Interviewer: The target is a bacterial DUF7832 domain-containing protein: MAIDRIDWHSGAENFPADLPLEAGGTHIGMFIAWVINNNLEGVLHQTDSPESVGKVKSRQMTGTEFLIKECDEKFWEDDLNPEGFEFAKHYYESNAYYGDYEAALVTTEPTLYHVQDTWENYNKLSPYIDFAFKKWRKAKSKRWWQFW

The starting binder is this nanobody, with residues numbered sequentially along each chain: EVQLVESGGGVVQPGRSLRLSCAASGFIFRYSAMHWVRQAPGKGLEWIGNIDKKGNTKYNPSLKSLVTISRDDSTNTLYLQMNSLRAEDTAIYYCARPPPGAIVGEGDIEYLQYWGKGTLVTVSS

Every structure and binding outcome here is predicted rather than measured. What does Tyr111Val, in the binder's CDR3, do?

Designer: It is expected to enhance affinity, and this design becomes the incumbent. Tyrosine rests against the target's helical residues Trp8 and Gly11, while valine keeps only Trp8. The backbone of binder Gly105 gains a hydrogen bond to target Glu13, though binder Arg97 loses its bond to target Asn95. A compact side chain may let the loop settle better.

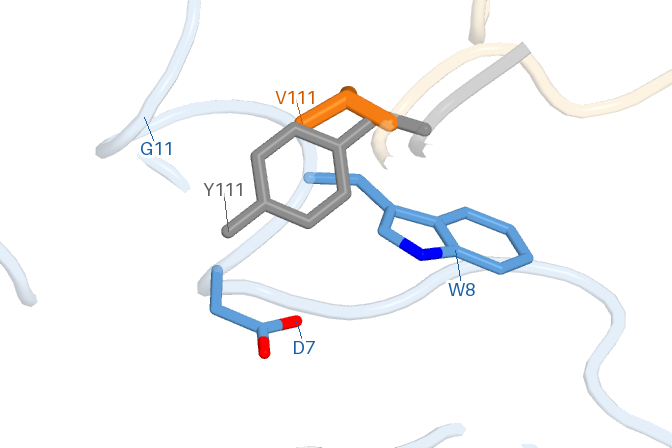
Tyr111Val, with the old side chain in gray, the new one in orange, and target Asp7, Trp8 and Gly11 in blue. Throughout, dashed lines are the polar contacts of just the one model drawn; only those that persist from model to model count as bonds in the text.

Interviewer: What about Ile103Val, also in CDR3?

Designer: Predicted affinity is essentially unchanged, so isoleucine stays. Both residues hydrogen-bond through their backbone to the target's Glu13 backbone and to Asn14, and both lie against Asn14. The bond from binder Gly105 disappears without evident cost.

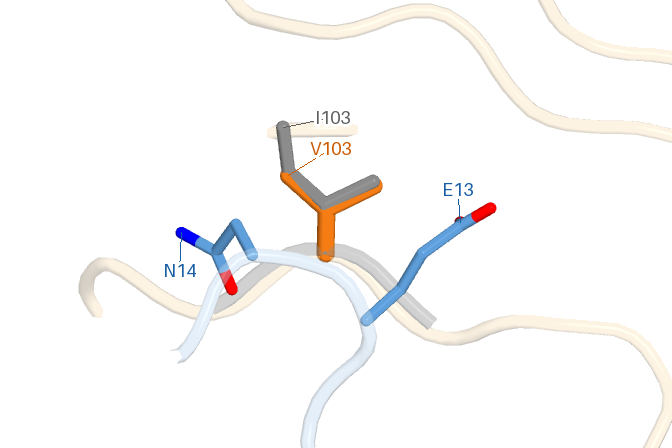
Ile103Val beside target Glu13 and Asn14.

Interviewer: And Ile103Leu?

Designer: It performs on a par with the incumbent in silico and is not kept. Leucine branches differently but preserves the same contacts with target Glu13 and Asn14. Since the hydrogen bonds use the main chain, similar hydrophobic side chains can probably stand in for one another.

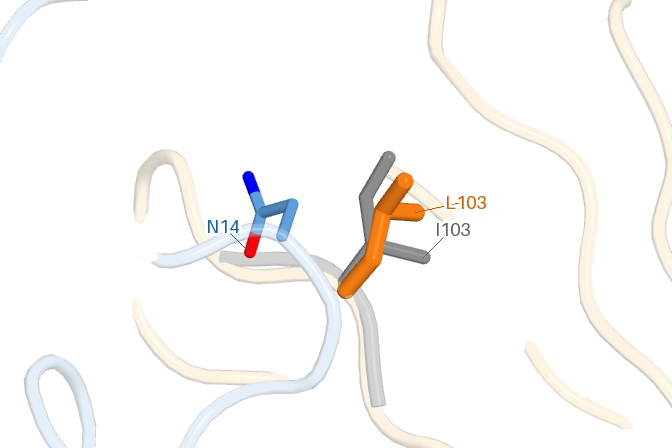
Ile103Leu beside target Asn14.

Interviewer: How does Pro100Phe fare, in the same loop?

Designer: It is expected to be a much stronger binder and becomes the incumbent, carrying Val111 with it. Proline contacts only target Tyr98. Phenylalanine nestles among the target's His27, Tyr92, Tyr97, Tyr98, Tyr101 and Leu112, and its backbone hydrogen-bonds to target Asn95. Binder Arg97 also regains its bond to Asn95, and binder Pro99 meets target Asp4. The ring appears to fill a largely aromatic pocket, and replacing proline also frees a backbone amide for hydrogen bonding.

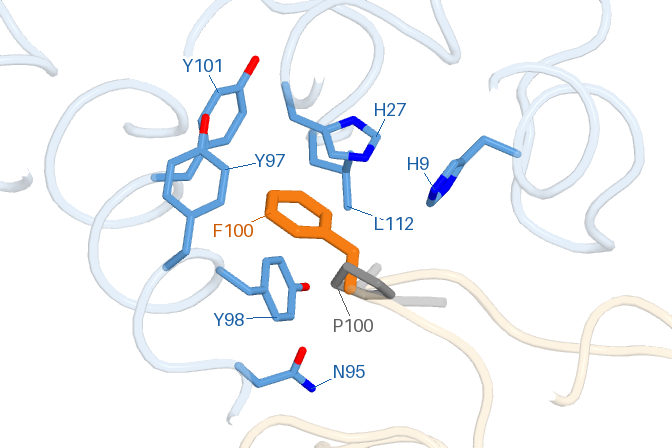
Pro100Phe among target His9, His27, Asn95, Tyr97, Tyr98, Tyr101 and Leu112.

Interviewer: What happens with Lys53Ser, in CDR2?

Designer: It underperforms the incumbent in silico. Lysine forms a salt bridge with target Glu102 and a hydrogen bond to target Tyr98, whereas serine makes no lasting contact. It is uncharged and probably too short to reach that helix. Binder Arg97 and Phe100 also lose their bonds to target Asn95.

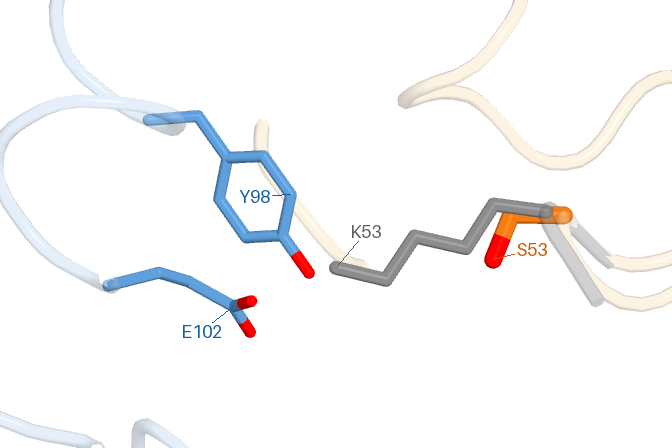
Lys53Ser with target Tyr98 and Glu102.

Interviewer: And Ala102His, back in CDR3?

Designer: That is expected to reduce affinity sharply. Alanine only grazes the target's Trp8, His9, Ala12, Asn14 and Tyr113. Histidine presses against Ala12 and hydrogen-bonds to Asn14 and Tyr113, but binder Arg97 and Phe100 lose their bonds to target Asn95, and binder Pro99 leaves target Asp4. The larger residue may crowd a tight space and displace the loop, so new local contacts need not mean a better design.

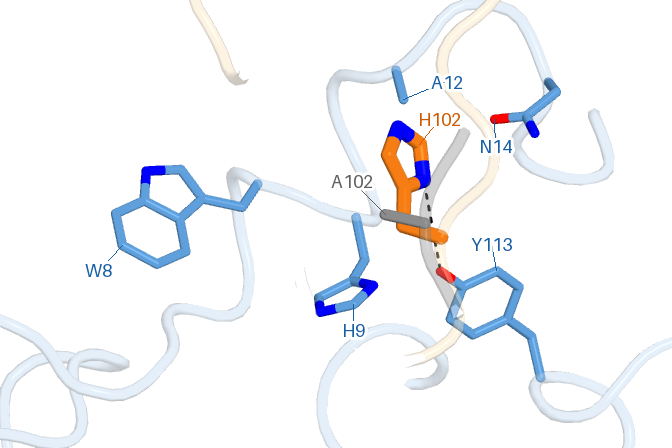
Ala102His among target Trp8, His9, Ala12, Asn14 and Tyr113.

Interviewer: What does Lys58Gln do, in CDR2?

Designer: The design is expected to be a far weaker binder. Lysine lies along target Glu13 and forms a salt bridge with it, while glutamine hardly reaches that loop residue. Glutamine is polar but neutral, which suggests that polarity cannot replace the charge pairing.

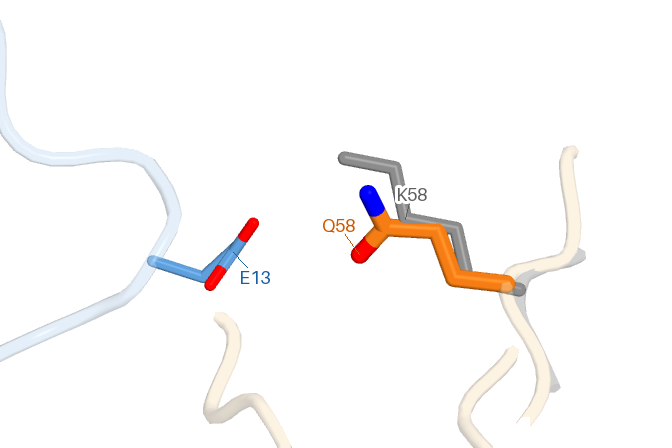
Lys58Gln with target Glu13.

Interviewer: How about Lys53Val?

Designer: In silico it underperforms by a wide margin. Lysine's links to target Tyr98 and Glu102 vanish, and valine finds no stable partner. A short nonpolar side chain seems poorly suited to a site offering a carboxylate. A new bond from binder Asp108 to the backbone of target Glu13 does not make up the difference.

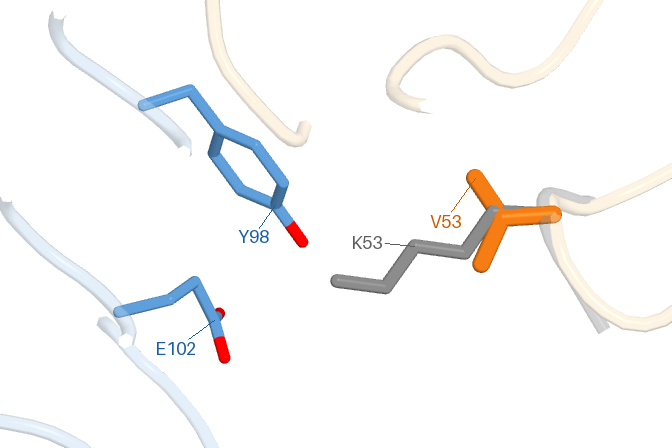
Lys53Val with target Tyr98 and Glu102.

Interviewer: What comes of Phe100Ile, in CDR3?

Designer: It is expected to reduce affinity, so phenylalanine stays. Isoleucine still touches the target's Tyr92, Tyr97 and Tyr98, but gives up His27, Tyr101 and Leu112, along with the backbone bond to Asn95. Being hydrophobic is apparently only part of the requirement, and the pocket seems to favor the reach and flat face of a ring.

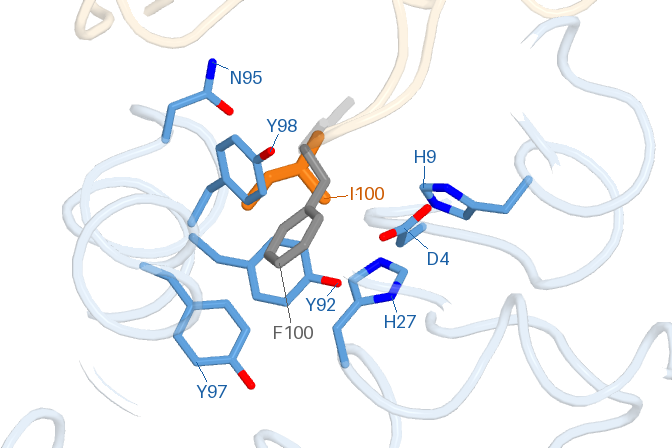
Phe100Ile among target His27, Tyr92, Asn95, Tyr97 and Tyr98.

Interviewer: And Arg97His, at the start of CDR3?

Designer: A much weaker binder is expected. Arginine hydrogen-bonds to the backbone of target Glu93 and to target Asn95, whereas histidine merely brushes Asn95. The shorter side chain probably cannot place hydrogen-bond donors where arginine's guanidinium group does. Binder Phe100 loses its bond to Asn95 as well.

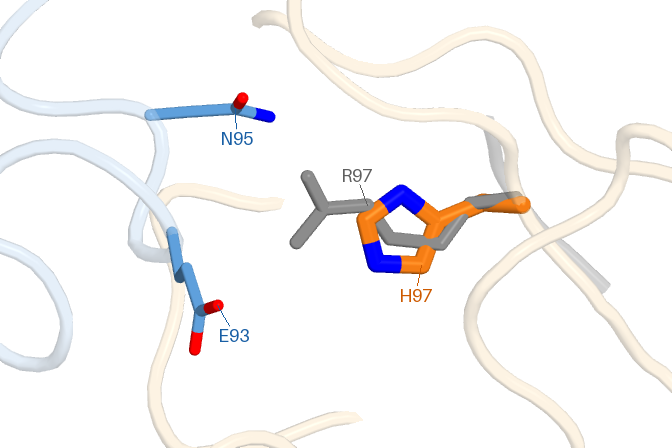
Arg97His with target Glu93 and Asn95.

Interviewer: What is the result of Phe27Leu, in CDR1?

Designer: It underperforms the incumbent in silico. Both side chains sit against target Ser94, and the design even adds hydrogen bonds, including one from binder Ser32 to target Asn95. The contacts do not explain this outcome.

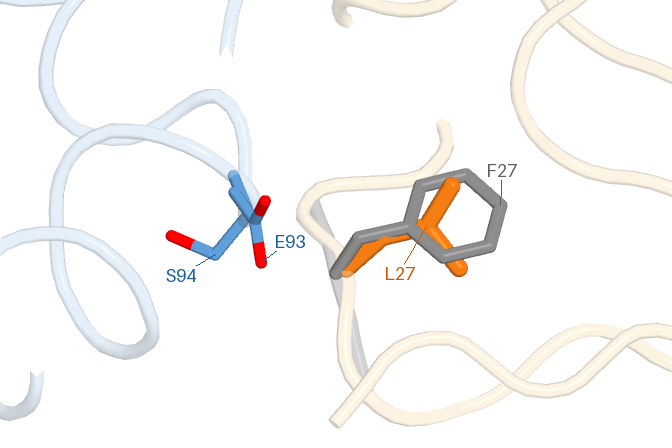
Phe27Leu beside target Glu93 and Ser94.

Interviewer: How does Gly101Ile do, in CDR3?

Designer: It is expected to reduce affinity greatly. Glycine's backbone hydrogen-bonds to target Asn14, and isoleucine trades that for contact with target Tyr98 and Leu112. Neighboring binder Phe100 loses its contact with target Tyr101 and its bond to target Asn95. The added side chain may compete for the same pocket, or the loop may need a backbone shape that glycine adopts more easily.

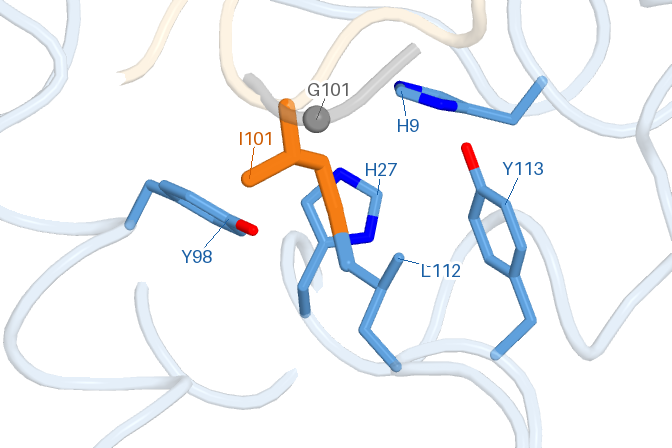
Gly101Ile among target His9, His27, Tyr98, Leu112 and Tyr113.

Interviewer: What about Ile103Thr?

Designer: This design is expected to be a weaker binder. Threonine keeps isoleucine's contacts with target Glu13 and Asn14, so the local contacts give no clear reason. Further along, binder Pro99 parts from target Asp4, and binder Phe100 loses its bond to target Asn95. Because the similarly shaped valine is tolerated, as is leucine, threonine's polar hydroxyl may be the liability.

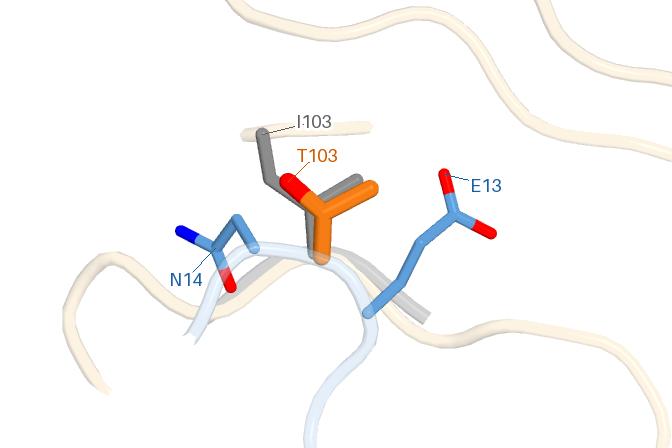
Ile103Thr beside target Glu13 and Asn14.

Interviewer: And Lys58Leu, in CDR2?

Designer: It underperforms heavily in silico. Leucine keeps neither the salt bridge nor any persistent contact with target Glu13. With both a polar and a hydrophobic replacement faring poorly, lysine's positive charge and long reach look like the important features.

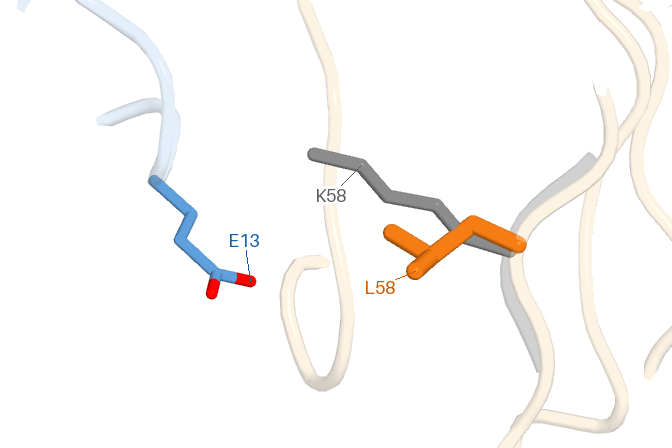
Lys58Leu with target Glu13.

Interviewer: What does the charge reversal Glu110Arg do, in CDR3?

Designer: The mutation is expected to reduce affinity. Glutamate only skims target Trp8, and arginine has no consistent contact, while binder Phe100 loses its bond to target Asn95. The direct contacts explain little, though the altered charge might affect how the loop sits.

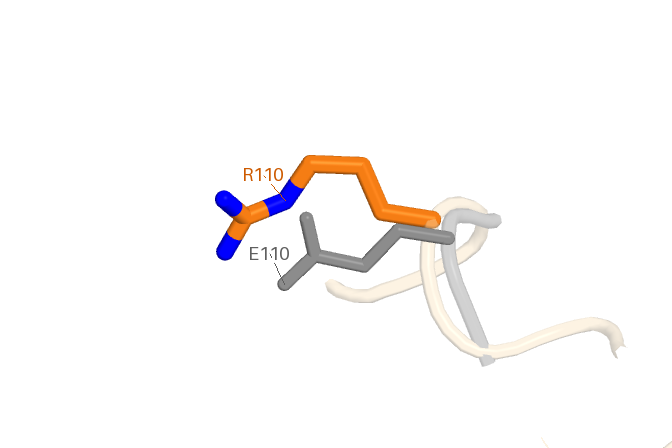
Glu110Arg, with no target residue close enough to be drawn.

Interviewer: How about Gln113Phe, near the end of CDR3?

Designer: It underperforms the incumbent in silico. Glutamine leans on target Trp8, and phenylalanine keeps that contact while adding target Met1. However, the link between binder Pro99 and target Asp4 goes, as does the bond between binder Phe100 and target Asn95. Those losses recur with mutations at quite different sites, so they may reflect a general shift in the loop more than a specific cause.

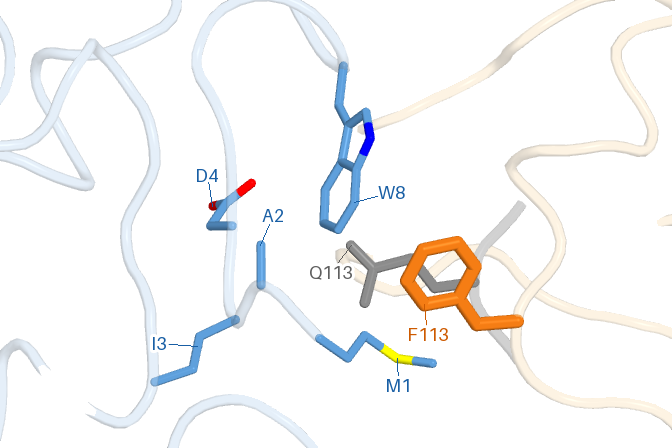
Gln113Phe with target Met1, Ala2, Ile3, Asp4 and Trp8.

Interviewer: What happens with Val111Met?

Designer: It is expected to be a far weaker binder. Valine touches only target Trp8, while methionine also reaches target Gly11, as the original tyrosine does. Binder Phe100 picks up target His9 but loses its bond to target Asn95. Both longer residues trail valine in their comparisons, which suggests that bulk against this helix hinders the seating of CDR3.

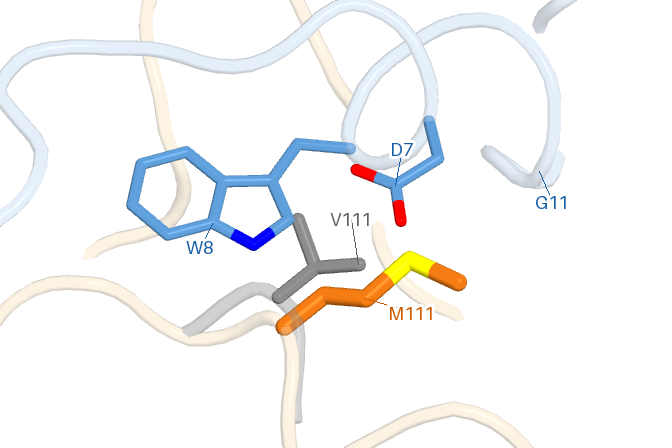
Val111Met beside target Asp7, Trp8 and Gly11.

Interviewer: And Lys53Thr, in CDR2?

Designer: That is expected to reduce affinity. Threonine loses lysine's bonds to target Tyr98 and Glu102 and holds on to nothing in their place. Serine, valine and threonine all lack lysine's length and charge. The two with hydroxyls cost less than valine, perhaps because they suit polar surroundings better.

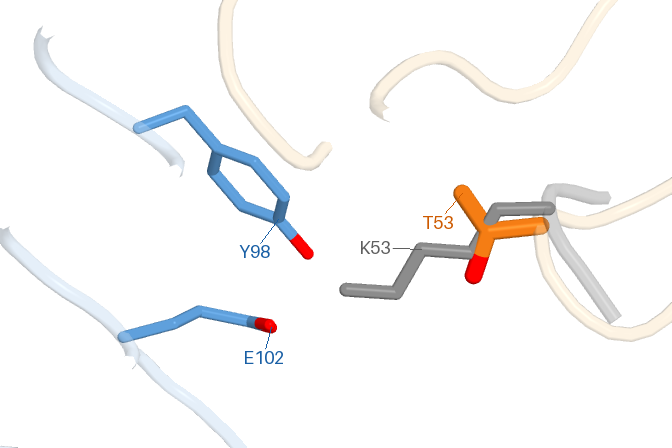
Lys53Thr with target Tyr98 and Glu102.

Interviewer: Which design comes out best overall?

Designer: The one carrying Tyr111Val and Pro100Phe. It far outperforms the starting nanobody in silico, and its interface is predicted with confidence. Its sequence is: EVQLVESGGGVVQPGRSLRLSCAASGFIFRYSAMHWVRQAPGKGLEWIGNIDKKGNTKYNPSLKSLVTISRDDSTNTLYLQMNSLRAEDTAIYYCARPPFGAIVGEGDIEVLQYWGKGTLVTVSS

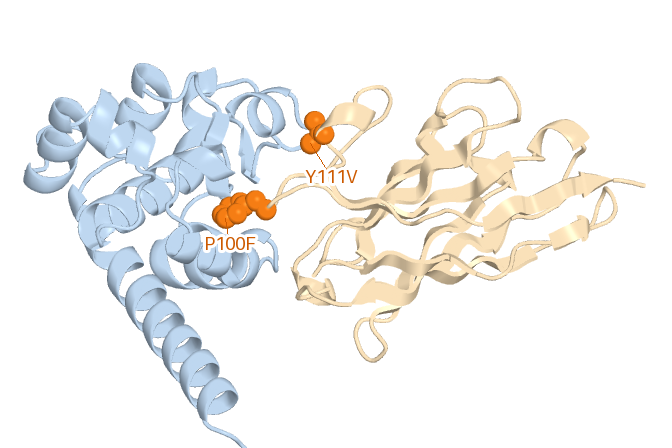
The whole final complex, with the target in pale blue, the binder in pale orange, and the side chains from Tyr111Val and Pro100Phe as orange spheres.

Interviewer: So what does this target want from a binder?

Designer: The predictions favor an aromatic ring at binder position 100, filling the target's tyrosine-rich pocket, and a compact valine at 111 against target Trp8. They also favor long, positively charged binder side chains: Lys53 for target Glu102 and Tyr98, Lys58 for target Glu13, and Arg97 for target Asn95 and the Glu93 backbone.

Elsewhere on the binder, they favor keeping Gly101 and Ala102 small and position 103 aliphatic, where isoleucine, valine and leucine all support backbone bonds to the target's Glu13 and Asn14. Binder Phe27, Glu110 and Gln113 are each preferred to the single alternative modelled, for less clear reasons. The predictions argue against removing those positive charges, putting threonine at 103, or adding bulk at 101, 102, 111 or 113, even when the larger residue makes new contacts.